Q: What is the target, and how does the starting design sit on it?

A: The target is YedF, a sulfurtransferase-like selenium metabolism protein from Eubacteriales, possibly just one domain of it. The binder is an 89-residue minibinder. Every structure here, and every gain, loss or lack of change, is computed rather than measured.

Target: MASLADKMLILKGERMGEGDLELGHKMMRGFLKMLSKQSIKPKSIFFLGDSVRLATKNSQVLEFLQQIQEDGVELLLCKAAVEWYQIEGEIAIGKVTSTGLWLERLGSLEVISL

Starting binder: GLSEEELEELLSDEDFDFSPEEFQYLLKFPDPFQDFVDRLQSLMEQLREAEDEEEREEIAQEIQQAMEEFEAEVEAYQERQEAEAAASN

A model of the two together, with the target as the first chain:
Amino acid sequence: MASLADKMLILKGERMGEGDLELGHKMMRGFLKMLSKQSIKPKSIFFLGDSVRLATKNSQVLEFLQQIQEDGVELLLCKAAVEWYQIEGEIAIGKVTSTGLWLERLGSLEVISL
Amino acid sequence: GLSEEELEELLSDEDFDFSPEEFQYLLKFPDPFQDFVDRLQSLMEQLREAEDEEEREEIAQEIQQAMEEFEAEVEAYQERQEAEAAASN
Repeated sequence: MASLADKMLILKGERMGEGDLELGHKMMRGFLKMLSKQSIKPKSIFFLGDSVRLATKNSQVLEFLQQIQEDGVELLLCKAAVEWYQIEGEIAIGKVTSTGLWLERLGSLEVISL
Repeated sequence: GLSEEELEELLSDEDFDFSPEEFQYLLKFPDPFQDFVDRLQSLMEQLREAEDEEEREEIAQEIQQAMEEFEAEVEAYQERQEAEAAASN
């Protein structure tokens, strides 16, 4: 059975799938909405690539991420991605962290990558 | 099979609401799930570009088939989980 206990969730993009189309964004929103309702949540969520945009002030998923963080989930944003997209001033939630810090967790946690 | 609710949800502006079973499937099989999303996106683009009503109906049937295949995968996974739980007792 798929379980989130003691796992790291990696989000690789702002949408489900590889296209940059409305459906993929809608499904990412639906996933985070359902995640926010889970009683058992991952230990941390790491945002890579353009998924860091999900953590910005105008994000359509900000309320879900707020609930997820309130439930004890550590939200970690890839520093390189935040710098690449030039959104340092727009981050509303989570902590910007270097790649080196989260790589240590990859050695000790099971990972679900989306 | 695909429910009319799921098709309407897909085509509307509203959030896509995952069932608990679909959520569990996604967590277990994230790569197959993302392939399914890409297939649906391609079909929806074709539907928007279709000018002929017959062509639009055919593409809509393909979308329904894709949704039915996804739901069959979700159901198969759920049945495996139930069989494993029963065998552990």

The binder's first loop follows a target helix, with Phe16 against target Lys26 and Met27, and Phe18 against Gly30 and Phe31. Binder Asp15 pairs with target Arg29 and Lys33, and binder Asp17 with Lys33. From the binder's second helix, Phe23, Leu26 and Leu27 gather around target Phe31. Its third helix covers target Met16, Leu23 and Met27 and hydrogen-bonds to the loop at Gly17 and Glu18.

Q: What do the binder mutations Phe18→His and Leu40→Trp do together?

A: The modelled interaction gets much weaker, and the mutant has no reliable placement. Loop residue Phe18 covers target Gly30 and Phe31, while Leu40 in the third helix meets target Leu23. Histidine may be too polar or tryptophan too bulky; either could be responsible.

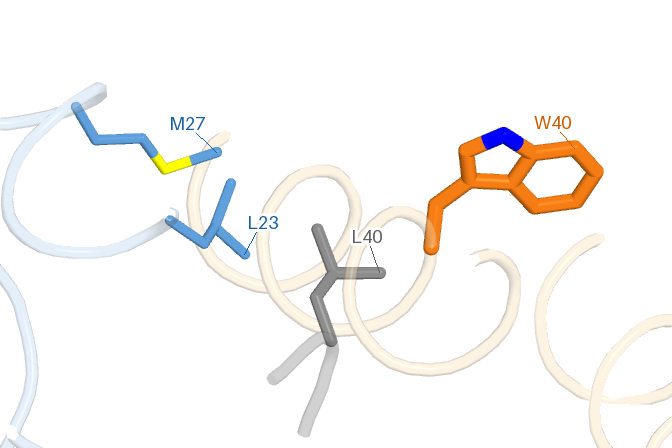
Leu40→Trp overlaid on the earlier pose by target Leu23 and Met27, with the old side chain gray, the new one orange and target residues blue. In every panel, a dashed line is a polar contact in that particular model; the description keeps to bonds found in a majority of the models.

Q: What about Leu27→Tyr with Phe33→Ile?

A: Predicted binding is sharply reduced. In the incumbent, the best design so far, Leu27 touches target Leu4 and Phe31, and Phe33 touches Met16 and Met27. The mutant cannot be placed confidently, so crowding by tyrosine and a gap left by isoleucine are only possibilities.

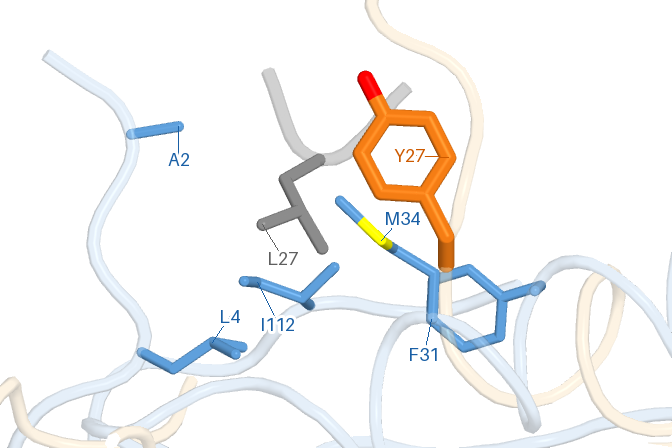
Leu27→Tyr overlaid on the earlier pose, near target Leu4 and Phe31.

Q: And Leu27→Tyr with Lys28→Ala?

A: This pair is also expected to hurt badly, with no trustworthy pose. Lys28, in the second helix, only grazes target Ala2. Suspicion falls on the tyrosine common to both mutants, though it never appears alone.

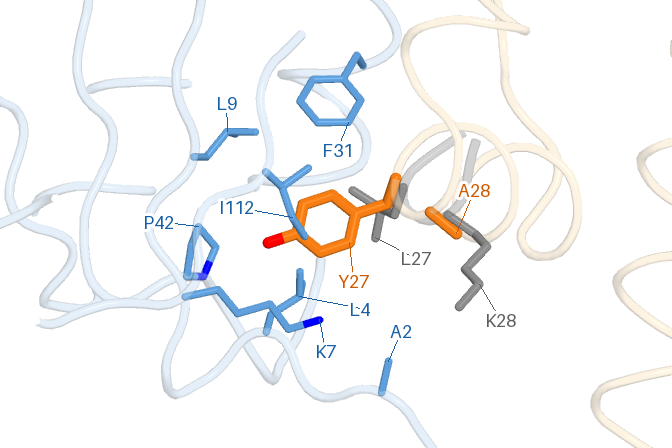
Leu27→Tyr and Lys28→Ala, with target Ala2, Leu4 and Phe31.

Q: How do Ser12→Gln and Phe23→Met fare?

A: They are predicted to be harmful, and the binder's placement becomes uncertain. Loop residue Ser12 has a backbone hydrogen bond with target Lys26. Phe23 nestles among target Phe31, Met34, Leu35 and Gln38, a site that flexible methionine may fill less well than a flat ring.

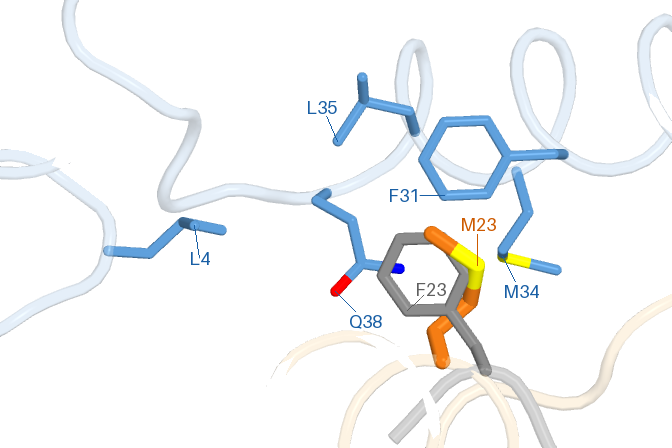
Phe23→Met among target Phe31, Met34, Leu35 and Gln38.

Q: What happens with Phe23→Tyr and Phe33→Leu?

A: The modelled interaction gets far weaker, leaving no dependable pose. Tyrosine brings a hydroxyl into the largely nonpolar surroundings of Phe23, and leucine offers less surface to target Met16 and Met27. Their effects cannot be separated.

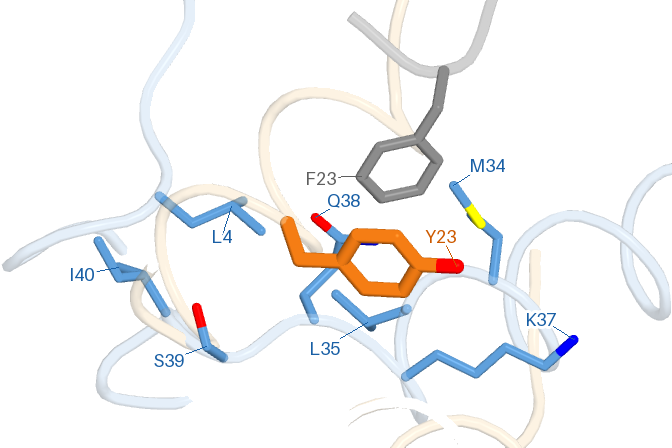
Phe23→Tyr overlaid on the earlier pose, near target Met34, Leu35 and Gln38.

Q: What about Ser19→Thr with Gln41→Thr?

A: Predicted binding is improved, and this mutant becomes the incumbent. Loop position 19 just brushes target Met34 with either residue. In the third helix, Gln41 touches target Leu21 and Leu23, whereas Thr41 touches Gly19 and Leu21. A shorter side chain may fit this target loop more closely, but neither mutation is tested separately.

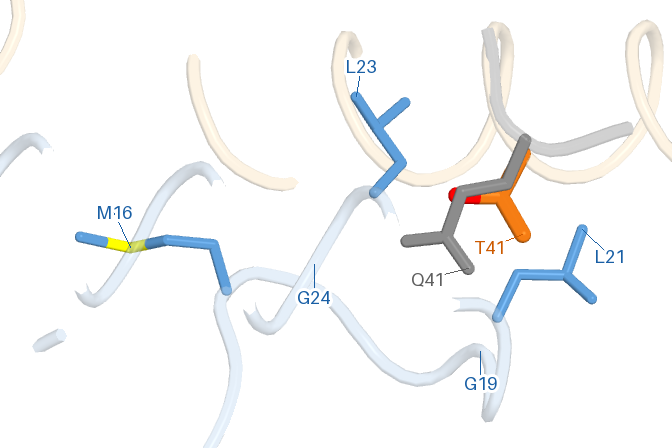
Gln41→Thr beside target Gly19, Leu21 and Leu23.

Q: What does Asp15→Glu do?

A: It is predicted to be harmless but no better, so the incumbent stays. Loop residue Asp15 has no steady contact in the current model, while the longer glutamate forms salt bridges with target Arg29 and Lys33. Binder Phe16 loses contact with target Lys26, which may offset them; exposed salt bridges also often add little.

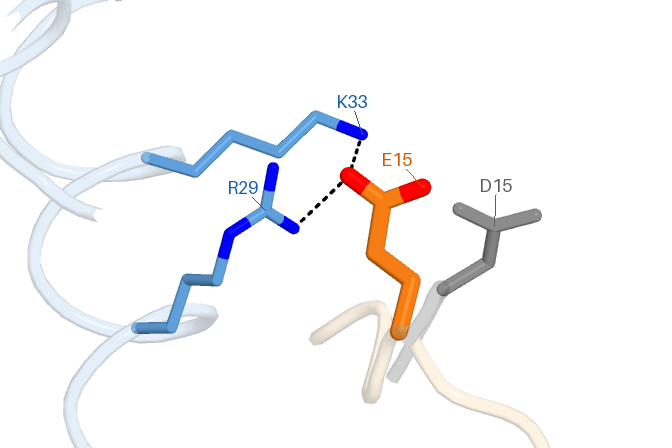
Asp15→Glu with target Arg29 and Lys33.

Q: How about Phe23→Ile with Val37→Ala?

A: These are expected to hurt greatly, and no convincing pose emerges. Both shrink nonpolar side chains: Phe23 beside target Phe31, Met34 and Leu35, and third-helix Val37 over Met16 and Met27. Lost packing at either site could explain it.

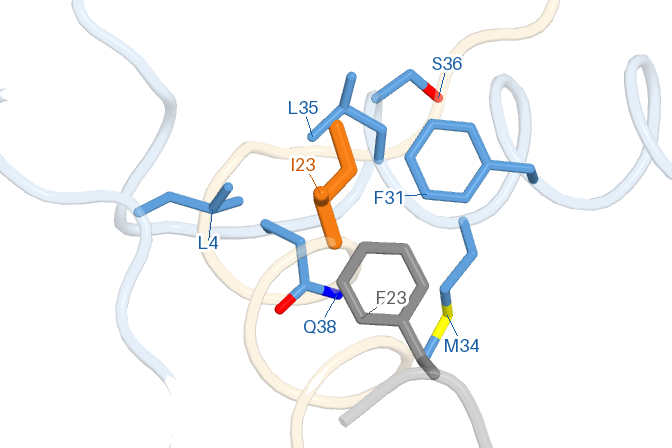
Phe23→Ile overlaid on the earlier pose, near target Phe31, Met34 and Leu35.

Q: And Glu14→Asp?

A: Predicted binding is essentially unchanged, and the mutation is not kept. Loop residue Glu14 hardly reaches target Lys26, while Asp14 has a backbone hydrogen bond with it. Such a bond need not depend on the side chain.

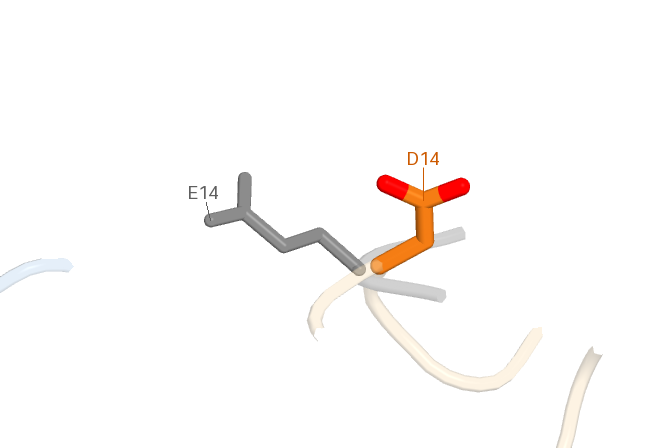
Glu14→Asp, with no target residue near enough to draw.

Q: What comes of Leu26→Phe?

A: The modelled interaction gets stronger, making this the new incumbent. In the second helix, Leu26 touches target Phe31 and Leu114; phenylalanine keeps both and reaches Ile112 on the target's last strand. The larger ring probably fills this nonpolar patch better.

Its neighbors adjust too. Binder Phe18 gains target Met16, Phe23 gains Leu4, and Leu27 trades Phe31 for Ala2, while binder Gln24 and Gln34 lose hydrogen bonds to the target backbone.

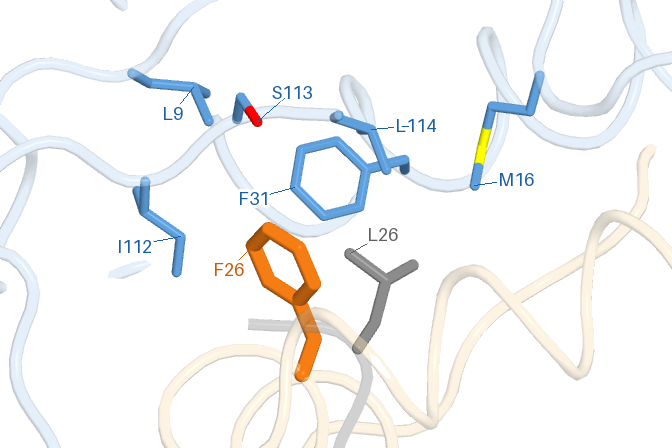
Leu26→Phe among target Phe31, Ile112 and Leu114.

Q: What about Asp15→Asn with Thr19→Arg?

A: Predicted binding is heavily reduced, with no credible placement. In this incumbent Asp15 again pairs with target Arg29 and Lys33, and asparagine removes its charge. Arginine puts a long, positive side chain where Thr19 skims target Met34. Both shifts plausibly suit this basic stretch of the target poorly.

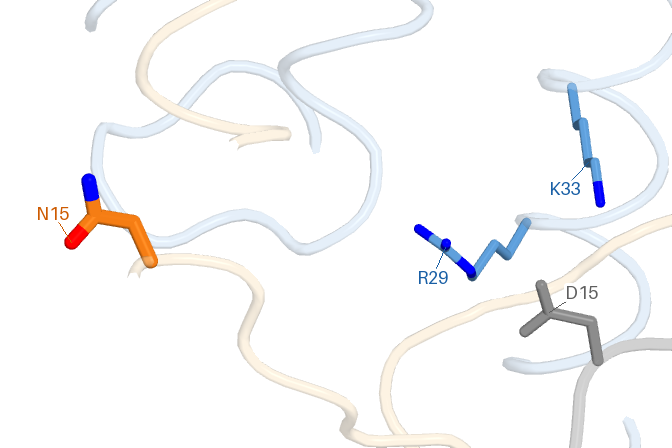
Asp15→Asn overlaid on the earlier pose, with target Arg29 and Lys33.

Q: How do Leu11→Gln and Arg48→Gln fare?

A: They are predicted to be very harmful. Third-helix Arg48 forms salt bridges with target Asp20 and Glu22, whereas Gln48 merely grazes Leu21. First-helix position 11 loses its faint touch on target Lys26, and binder Phe26 leaves target Ile112 amid other shifts. The missing charge pairing is a likely cause, though it is not isolated.

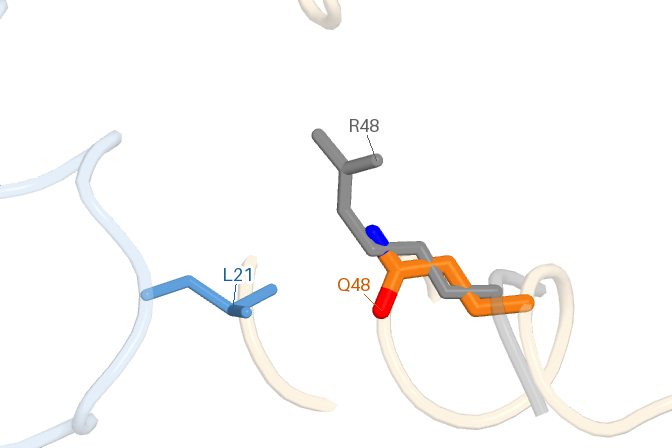
Arg48→Gln near target Leu21, with the old binder overlaid on the new pose.

Q: What do Asp38→Asn and Met44→Tyr do?

A: Together they are expected to help, and both enter the incumbent. In the third helix, Asn38 keeps the hydrogen bond to the backbone of target Glu18, and Tyr44 lies against Asp20 and Leu23 as methionine does. A few contacts disappear, including binder Asp15's salt bridge to target Lys33, so the contacts do not explain the gain. Removing a negative charge beside an acidic loop may contribute, as may the broader ring.

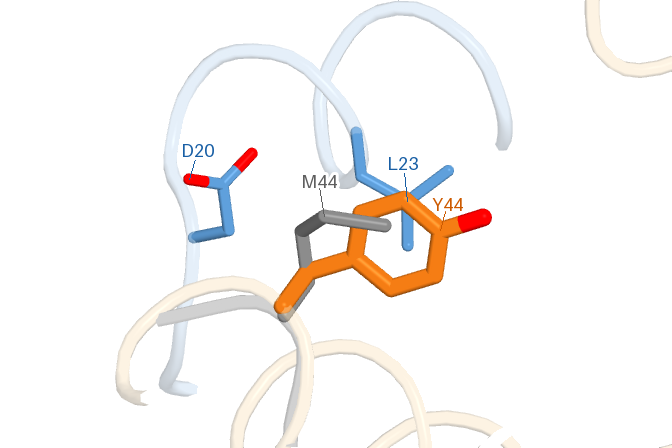
Met44→Tyr against target Asp20 and Leu23.

Q: What about Leu27→Ile?

A: Predicted binding stays about level, so leucine remains. Both side chains rest on target Ala2, Ser3 and Leu4, suggesting that either shape fits at this size. Extra contacts elsewhere, such as binder Phe26 with target Leu9, bring no clear benefit.

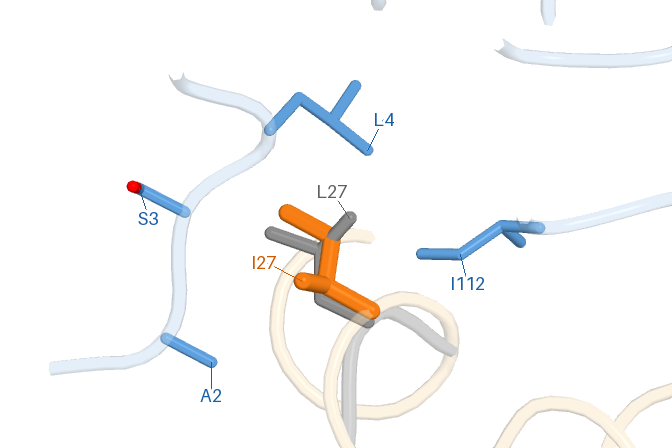
Leu27→Ile beside target Ala2, Ser3 and Leu4.

Q: And Phe33→Tyr with Tyr44→Gln?

A: The modelled interaction gets substantially weaker. Tyr33 keeps the contact Phe33 now has with target Leu114 and adds Met16, while Gln44 still meets Asp20 and Leu23. Binder Pro20 loses target Met34 and Leu27 loses Ser3, but other contacts return, so these shifts explain little. A buried hydroxyl at 33 or less nonpolar surface at 44 may be the cost.

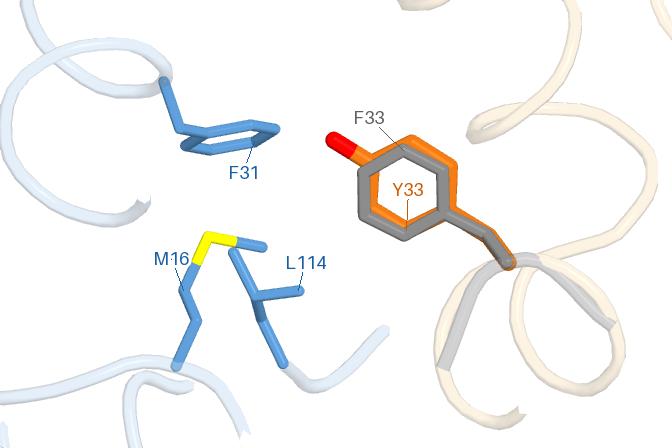
Phe33→Tyr among target Met16, Phe31 and Leu114.

Q: What does Leu27→Gly do?

A: It is expected to hurt severely, and the pose is no longer reliable. Glycine removes the side chain that covers target Ala2, Ser3 and Leu4, and it may also loosen the binder's second helix.

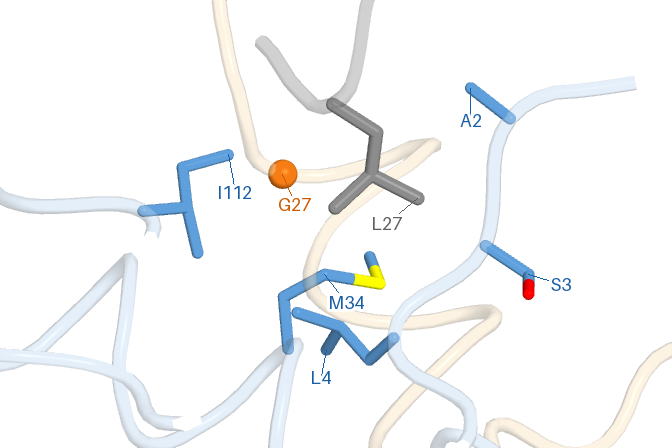
Leu27→Gly overlaid on the earlier pose, near target Ala2, Ser3 and Leu4.

Q: How about Gln78→Met?

A: Predicted binding is practically unchanged, and the incumbent stands. This position in the fourth helix has no lasting target contact with either residue.

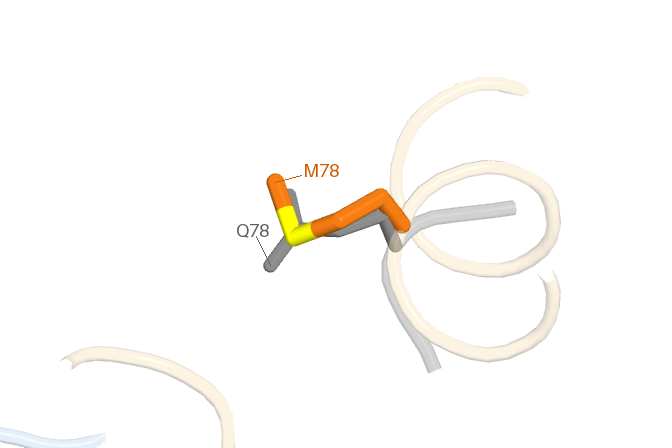
Gln78→Met, with no target residue within drawing range.

Q: What happens with Glu4→Pro and Glu45→Gln?

A: The pair is predicted to be harmless, without earning a place. First-helix position 4 stays clear of the target. Third-helix Gln45 touches target Gly19 and Asp20 just as glutamate does, so the charge seems dispensable. Binder Leu11 picks up target Glu22, Leu23 and Lys26 to no evident advantage.

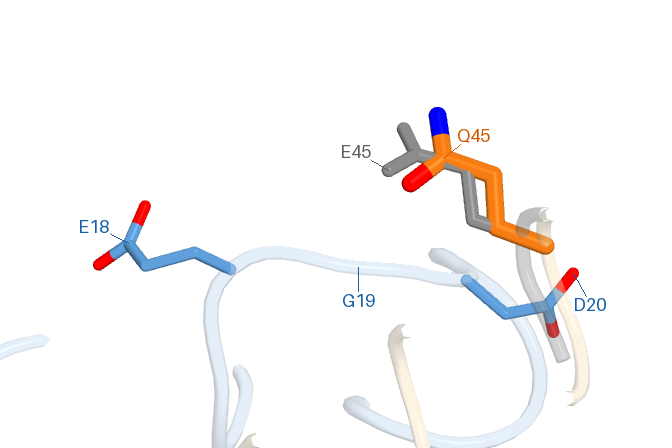
Glu45→Gln beside target Glu18, Gly19 and Asp20.

Q: And Asp13→Ala?

A: The modelled interaction holds about steady, so aspartate stays. Loop residue Asp13 only skims target Lys26, and Ala13 has a backbone hydrogen bond with it. The acidic side chain appears to contribute little.

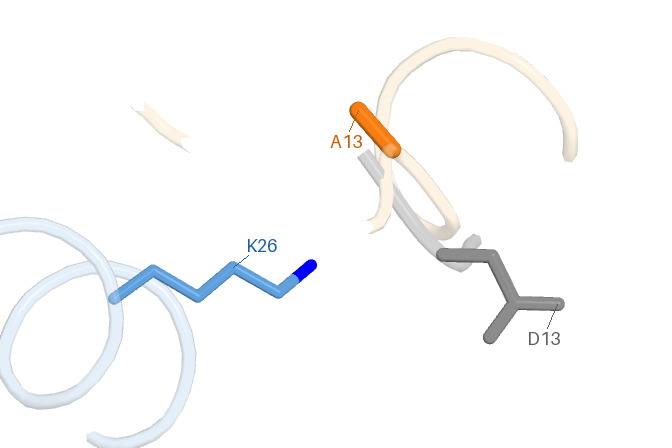
Asp13→Ala near target Lys26.

Q: Which design comes out best overall?

A: The one carrying Ser19→Thr, Leu26→Phe, Asp38→Asn, Gln41→Thr and Met44→Tyr. Its predicted binding is greatly improved over the start, and its interface is modelled with confidence.

Final binder: GLSEEELEELLSDEDFDFTPEEFQYFLKFPDPFQDFVNRLTSLYEQLREAEDEEEREEIAQEIQQAMEEFEAEVEAYQERQEAEAAASN

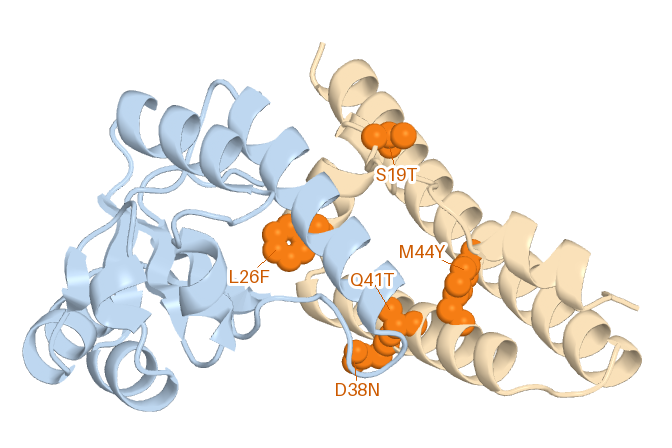
The whole final complex, with the target pale blue, the binder pale orange and side chains that differ from the start as orange spheres.

Q: What does this target want from a binder?

A: The predictions favor a broad nonpolar face. Binder Phe16, Phe18, Phe23, Val37 and Leu40 cover the target helix from Leu23 to Leu35, while Phe26 and Phe33 reach the strand carrying Ile112 and Leu114. Single mutations give the clearest evidence: phenylalanine beats leucine at 26, and position 27 accepts leucine or isoleucine but not glycine.

Along the target's acidic loop, the favored design has neutral Asn38 and small Thr41 hydrogen-bonding to the backbone, Tyr44 against Asp20 and Leu23, and positive Arg48 paired with Asp20 and Glu22. Acidic residues at binder positions 15 and 17 face the basic patch at target Arg29 and Lys33.

The predictions discourage replacing Phe18, Phe23 or Phe33, shrinking Val37, enlarging Leu27 or Leu40, putting arginine at 19 or glutamine at 44, and neutralizing Asp15 or Arg48, although all these warnings come from paired mutations. The changes at 4, 13, 14, 45 and 78 matter little, and an extra contact alone does not ensure stronger predicted binding.